# Shaping a minibinder against a Swt1-like HEPN domain protein

Let's begin with a lysine. It stands on a target helix, offering a hydrocarbon stem to lean against and a positive tip to pair with. Our target is a Swt1-like HEPN domain-containing protein from Actinomycetes, possibly just one domain of it, and our binder is a helical miniprotein of 69 residues.

Here is the target: MSETERDLQAFLFRAMATNRHLGIDVAAGAVTIEGRSSIEQFSEEARTQAESMGRVYELLYCLENSIRELVEATLREAFGVDKWWTNGVDLAIRKIAEKRQVDDHKARWHGPRGESLLAYVDFPQYGDIIVGQWQHFEPLLGDQAWVNYYFEELNRTRRALAHTGTLTDADVERMEIRVRDWLRVVG

And here is the starting binder: MSEFERNFERAKERIEELDPDSPKRRLAERKVRAQEAYREETGDEDDPELQEDYAELVDDLDRFLDSAR

Computed backbone of the complex, before any changes:
Amino acid sequence: MSETERDLQAFLFRAMATNRHLGIDVAAGAVTIEGRSSIEQFSEEARTQAESMGRVYELLYCLENSIRELVEATLREAFGVDKWWTNGVDLAIRKIAEKRQVDDHKARWHGPRGESLLAYVDFPQYGDIIVGQWQHFEPLLGDQAWVNYYFEELNRTRRALAHTGTLTDADVERMEIRVRDWLRVVG
Amino acid sequence: MSEFERNFERAKERIEELDPDSPKRRLAERKVRAQEAYREETGDEDDPELQEDYAELVDDLDRFLDSAR
């Protein structure tokens, strides 16, 4: 999958989760909101898949935020609030994230404000940041092999979401287990 | 050959000499992946800070391998 397709997939998943929270269903059609039967015009199979994708996206969103929070908090403690980004994150990763942030602001008149630079780091790169600073993460995470395994499994799940568009109840259950495992380790 | 390409090839050569299971090899591979990602995202092979970062990685690997002999 091209980077553009991955970016579009991530955007669509975030938009879907945001609109569900607000009670708006943008996939339902031009004007129907709340209580109208426009989503019922789609097949039962499509609606069932949308529910599973939505649930997995909710779990992934929460998990990604939890990982981001752990990474930022750990780096801030290790390097201080002024130097955590420059001392805690590899230069190449920093430049990618910084460029994405600048590009995001150019594409919108009122781009997001107050966003952490970690929001512009790809999910696989959080694993790289953790391993690159393992001495600071070891007290919290314990076992680098487990962390490598955990991120490999999460990336496999993300690729399945991006490529297939088909999810089963087993996929949802696996994602719930991944969240539980993370919270057990860090919580 | 550009400085980026020289550093990239040299880093790959040194990484292959490291123990496949070592933390140092994993870290070096991750730094190389990050530099590759930057080039793929931006098309930029001439960033002077990244060139120096690459050279420092190669120097670190050279020192490590010399001391391990």

That lysine is the target's Lys95. Around it lie the hydrophobic Leu91, Ala92 and Ile96, the basic Lys99 and Arg100, and the acidic Asp90, Asp122 and Asp128. The binder faces them with its second and third helices.

Each variant is made from, and compared with, the best design so far, which we'll call the incumbent. Every structure, and every gain, loss or unchanged result, is a computational estimate rather than a measurement.

## E49I and L50G

We start on binder helix 3 with E49I and L50G, and the modelled interface deteriorates sharply. Glu49 had a salt bridge to the target's Lys95, while Leu50 rested against Leu91, Ala92 and Lys95. The variant has no reliable placement. Lost charge, lost packing and glycine's tendency to loosen helices could all contribute.

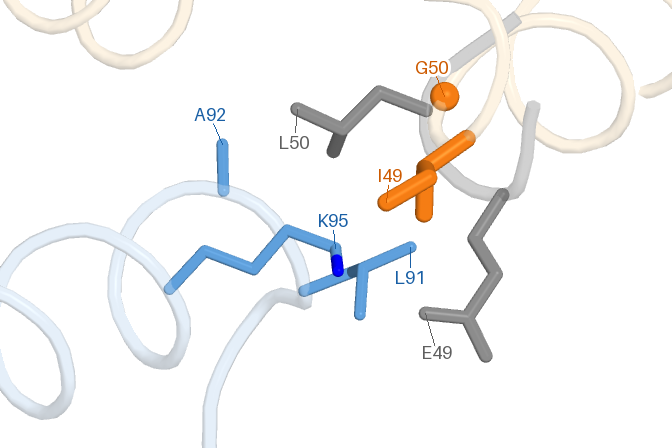
E49I and L50G, overlaid on the earlier pose near target Leu91, Ala92 and Lys95, with old side chains gray, new ones orange and target residues blue. Throughout, dashed lines are the polar contacts of just the one model drawn; the text goes by what most predictions agree on, which may be fewer bonds.

## R26L and R30Q

On helix 2, R26L with R30Q is predicted to be severely damaging. Arg26 only grazed the target's Gln144, and Arg30 lay against Asp128. With both replaced, no convincing arrangement emerges, and those modest contacts hardly explain so large a loss.

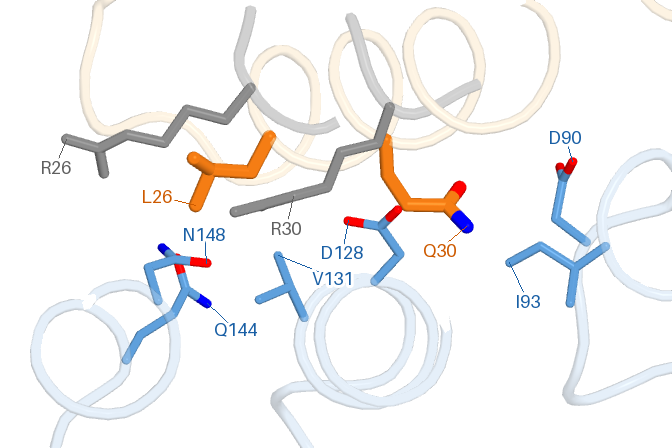
R30Q and R26L, with target residues including Asp128, Val131 and Gln144.

## A37R and D53E

Next, A37R with D53E is predicted to be tolerated, leaving the incumbent in place. On helix 2, Ala37 scarcely reached the target's Ile96. Arginine lies against Ile96 and Gln125 and forms a salt bridge with Asp122. Binder position 53 still just brushes Leu91. Meanwhile, binder Lys31 loses its bridge to Asp90, so gains and losses may cancel.

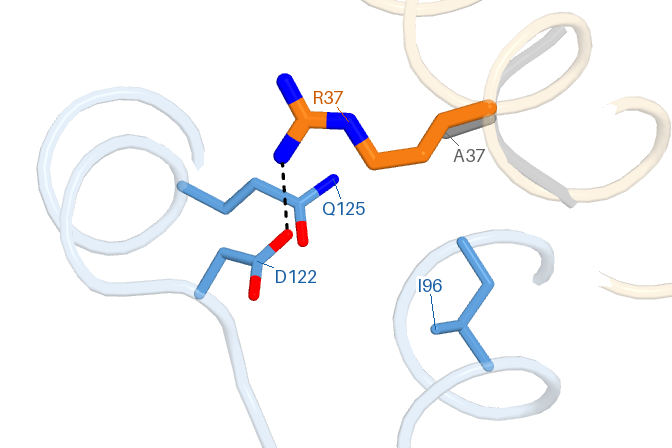
A37R beside target Ile96, Asp122 and Gln125.

## R26K and Y38D

For R26K with Y38D, the predicted effect is strongly negative. The binder's Tyr38, on helix 2, covered target Lys95 and Ile96, and the variant cannot be placed with confidence. Since R26K is a conservative mutation at a marginal contact, the likelier cause is exchanging a broad ring for a short acid.

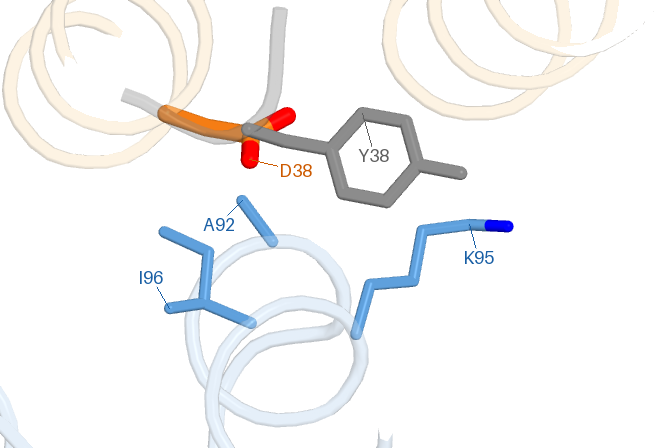
Y38D with target Ala92, Lys95 and Ile96.

## I15V and A37Q

With I15V and A37Q, the modelled interface improves greatly, and this becomes our incumbent. Gln37 packs against the target's Ile96 and hydrogen-bonds to Asp122 and Gln125, which alanine could not do. The binder also shifts: its Asp53 now pairs with target Lys95, while Asp47 lets go and Glu49 stops packing there. Glutamine looks like the explanation, although Val15, on helix 1 with no stable target contact, could help indirectly.

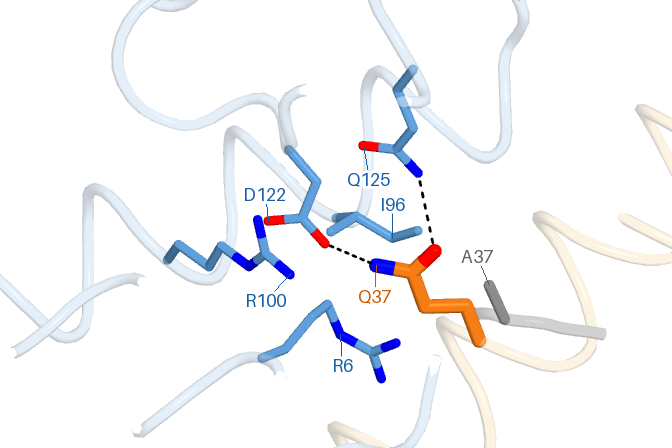
A37Q among target residues including Ile96, Asp122 and Gln125.

## R33N and E41K

Now take R33N and E41K, both on helix 2. The modelled interface deteriorates badly. Glu41 formed a salt bridge with the target's Arg100, despite sitting near the acidic Asp122, whereas lysine merely skims Ile96. Binder position 33 loses its faint touch on Asp128, and Gln37 loses its hydrogen bond to Asp122, so the harm may extend to a neighbor.

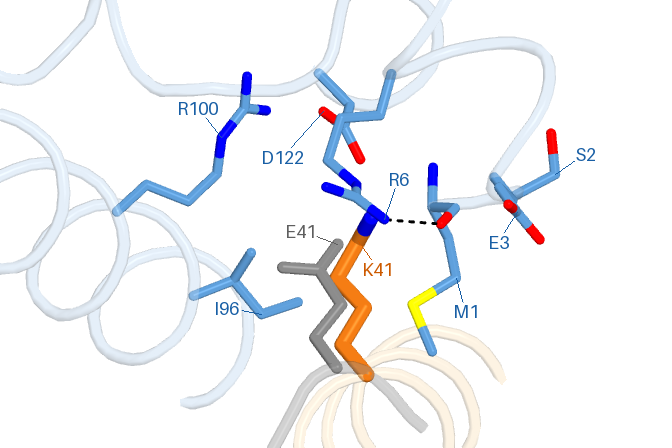
E41K with target residues including Ile96, Arg100 and Asp122.

## Y38V and E41Q

Combining Y38V with E41Q is predicted to be highly damaging. Valine touches the target's Ala92 and Ile96 but gives up Lys95. Gln41 meets Ile96 and hydrogen-bonds to Arg100 and Asp122, yet binder Gln37 loses both Ile96 and Asp122, and Thr42 leaves Lys99. The two glutamines may be competing for partners, on top of the loss of the ring.

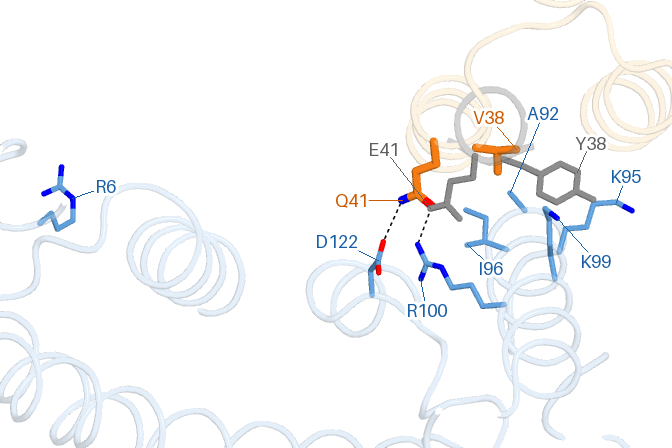
E41Q and Y38V, with target residues including Lys95, Ile96, Arg100 and Asp122.

## E41K and D53N

What about E41K with D53N? The predicted effect is negative, and large. Lys41 lies against the target's Ile96 and Arg100, bringing two positive charges together. On helix 3, Asn53 still contacts target Lys95, but a hydrogen bond replaces the salt bridge. Less favorable electrostatics at both spots is a reasonable reading.

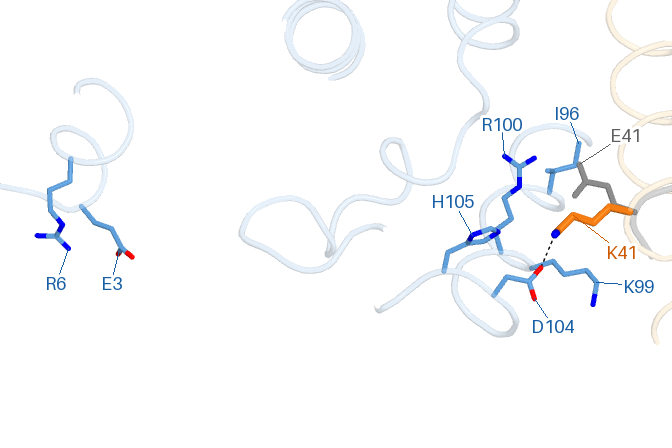
E41K with target residues including Ile96, Lys99 and Arg100.

## Y38D and E41D

Under Y38D and E41D, the modelled interface deteriorates steeply. No dependable pose remains, so we reason from what is removed. The ring over the target's Lys95 and Ile96 is gone again, and the shortened acid at binder position 41 may struggle to reach Arg100.

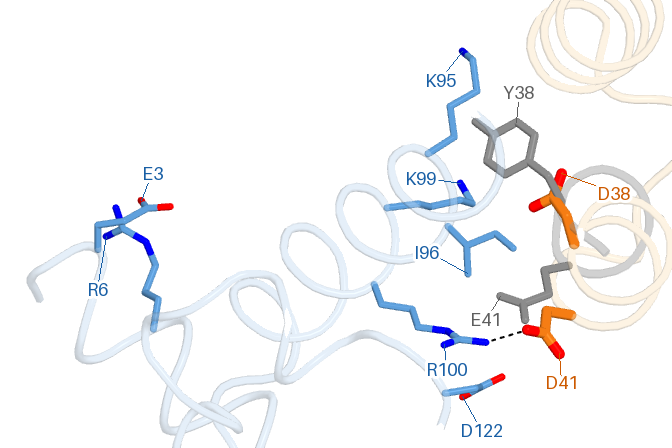
E41D and Y38D, with target residues including Lys95, Ile96 and Arg100.

## Q35R and D60S

The pair Q35R and D60S is predicted to be very damaging. Position 35, on helix 2, only grazes the target's Ala92 either way. On helix 3, serine removes Asp60's possible repulsion with target Asp90, but also its packing against Leu91. The binder shifts, and its Asp47 and Glu49 take over from Asp53 at Lys95. Perhaps that Leu91 contact helps hold the incumbent's pose.

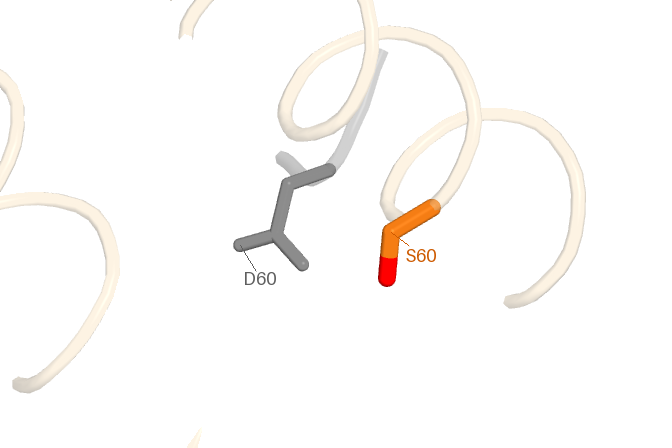
D60S, with the old binder overlaid on the new pose and no target residue near enough to draw.

## Q37R and E40D

When we make Q37R and E40D, the predicted effect is heavily negative. Binder Glu40 had no persistent target contact, which directs suspicion toward losing Gln37's hydrogen bonds to Asp122 and Gln125. There is no trustworthy pose to inspect. Remember that the earlier arginine variant only matched a design with alanine here, and the standard has since risen.

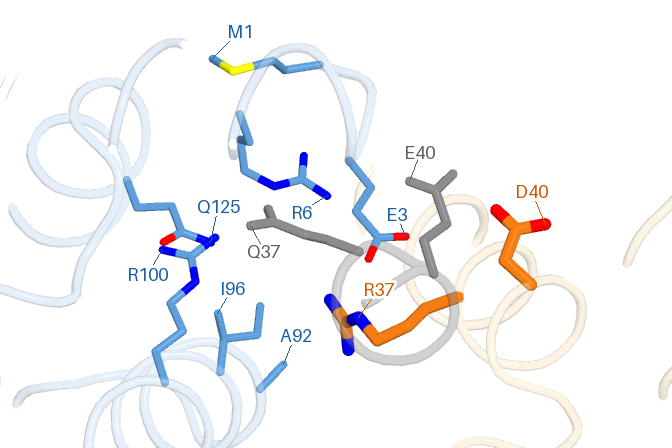
Q37R and E40D overlaid on the earlier pose, with target residues including Ile96, Arg100 and Gln125.

## E41M and D60E

With E41M and D60E, the modelled interface holds about level, and we keep the incumbent. Methionine gives up the salt bridge but lies along the target's Ile96, Lys99 and Arg100, while binder Thr42 loses touch with Lys99. Glu60 behaves like the aspartate, against Leu91 and near Asp90. Packing, plus one less acid beside Asp122, may compensate for the missing bridge.

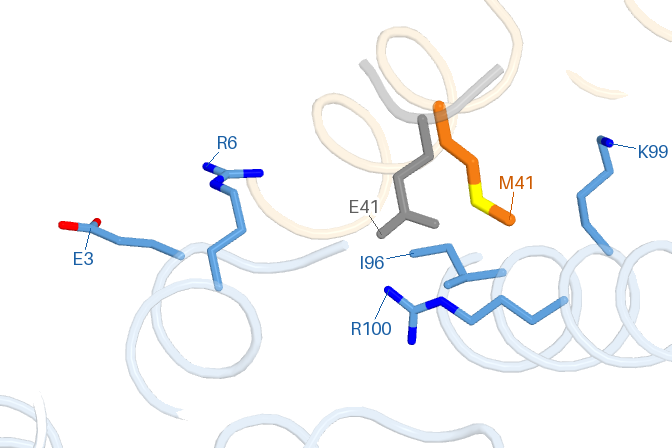
E41M with target residues including Ile96, Lys99 and Arg100.

## R30E and T42S

Back on helix 2, R30E with T42S is predicted to be tolerated, though it isn't carried forward. In the incumbent, Arg30 bridges to the target's Asp128, rests on Val131 and hydrogen-bonds to Asn148. Glutamate keeps only packing against Asp128, acid beside acid, while Ser42 preserves the Lys99 contact. The contacts don't explain why this charge reversal costs so little.

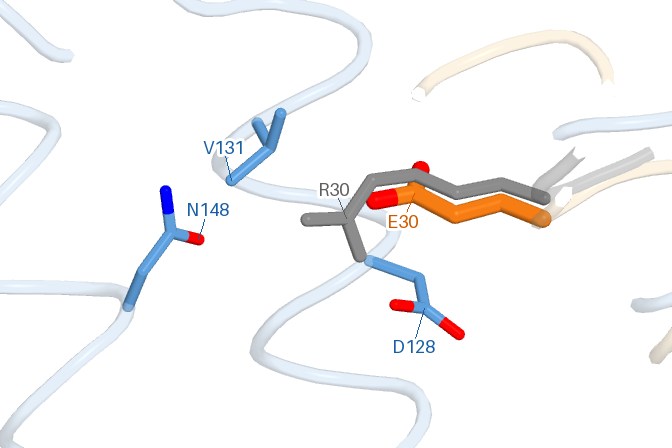
R30E beside target Asp128, Val131 and Asn148.

## K31Q and E41T

Introduce K31Q and E41T, and the modelled interface deteriorates drastically. These helix 2 mutations remove the salt bridges to the target's Asp90 and Arg100, and the binder's placement becomes uncertain. Threonine is probably too short to compensate as methionine might, but we can't separate the two effects.

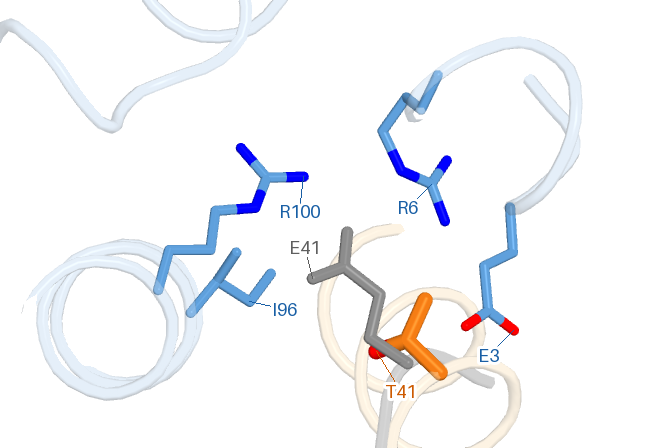
E41T overlaid on the earlier pose, with target residues including Ile96 and Arg100.

## R26S and Y38F

For R26S with Y38F, the predicted effect is positive, giving us a new incumbent. Phenylalanine covers the target's Lys95 and Ile96 as tyrosine did, so the hydroxyl appears dispensable. Binder Glu56 also gains packing against Lys95. Position 26 has no stable target contact before or after. A less polar ring may suit this patch, though either mutation could be responsible.

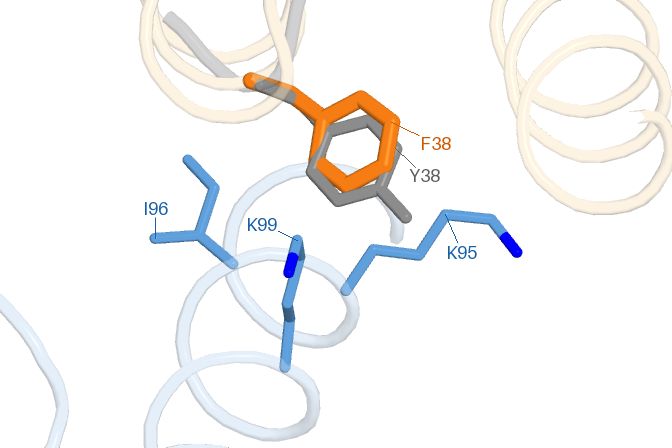
Y38F beside target Lys95, Ile96 and Lys99.

## Q37A and F38Y

Restoring two starting residues, with Q37A and F38Y, is predicted to be severely damaging. Alanine cannot make glutamine's hydrogen bonds to the target's Asp122 and Gln125, and no credible pose is found. Tyrosine has already served well alongside Gln37, and Val15 is still present, so the case for glutamine grows stronger.

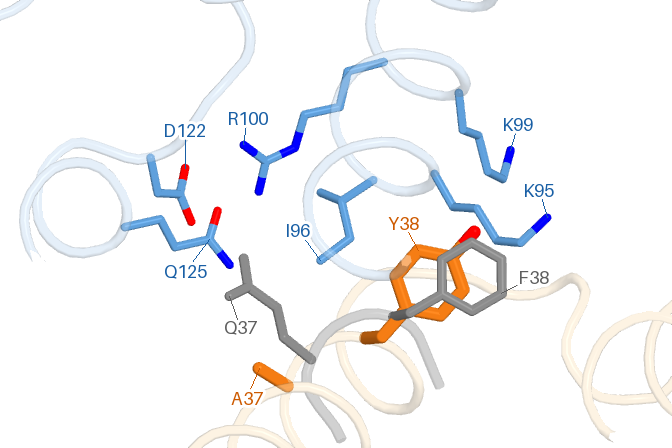
F38Y and Q37A overlaid on the earlier pose, with target residues including Lys95, Ile96, Asp122 and Gln125.

## L27Q and R30S

With L27Q and R30S on helix 2, the modelled interface deteriorates. Leu27 sat against the target's Val131, whereas glutamine meets Gly132. Ser30 touches and hydrogen-bonds to Asp128, but lacks arginine's salt bridge and its reach to Val131 and Asn148. Given that glutamate was tolerated at binder position 30, uncovering Val131 may matter more than losing the charge.

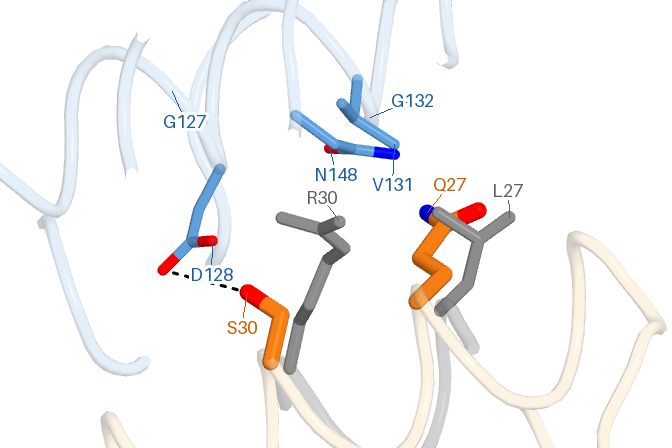
R30S and L27Q, with target residues including Asp128, Val131 and Gly132.

## Q37K and E56W

The predicted effect of Q37K with E56W is strongly negative. Lysine replaces the amide that bonded to the target's Asp122 and Gln125. On helix 3, bulky tryptophan replaces a glutamate that touched Leu91 and paired with Lys95. Either could be disruptive, and the variant has no reliable pose to help us decide.

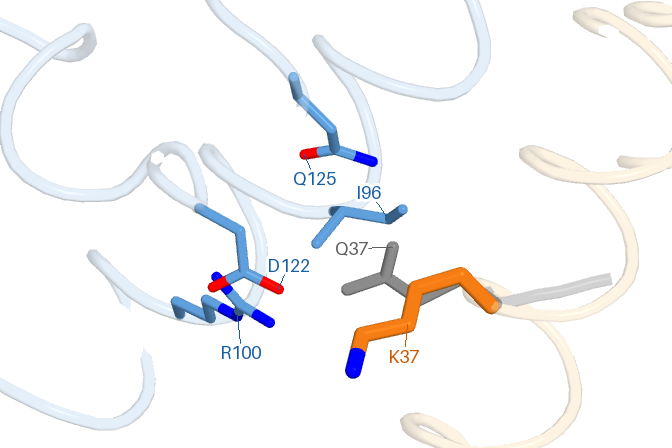
Q37K overlaid on the earlier pose, with target Ile96, Arg100, Asp122 and Gln125.

## I15V, R26S, A37Q and Y38F together

Our best design carries I15V, R26S, A37Q and Y38F. Its modelled interface is confidently placed and greatly improved over the start.

Here is its sequence: MSEFERNFERAKERVEELDPDSPKRSLAERKVRAQEQFREETGDEDDPELQEDYAELVDDLDRFLDSAR

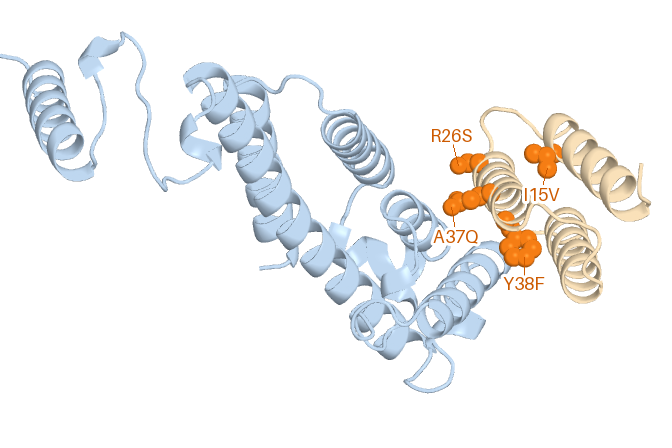
The whole final complex, with the target pale blue, the binder pale orange and side chains that differ from the start as orange spheres.

So what does this target want? At the center, the predictions favor glutamine at binder position 37, lying on Ile96 and hydrogen-bonding to Asp122 and Gln125, beside an aromatic ring at 38 that covers Lys95 and Ile96. At 41 they favor glutamate paired with Arg100, with methionine a plausible alternative.

Around that center, the favored design sets its Asp53 and Glu56 against the target's Lys95, and its Leu57 and Asp60 against Leu91. Along helix 2, its Leu27 covers Val131, Lys31 pairs with Asp90, Arg30 and Arg33 pair with Asp128, and Thr42 meets Lys99, although positions 30 and 42 show some latitude.

Because the mutations come in pairs, the warnings are inferences. The predictions disfavor replacing the binder's Gln37 with alanine or a basic residue, removing the ring at 38, putting lysine or a short side chain at 41, and trimming away helix 3's packing. They favor side chains that lie along the target's hydrocarbon surfaces and meet its polar groups without displacing their neighbors.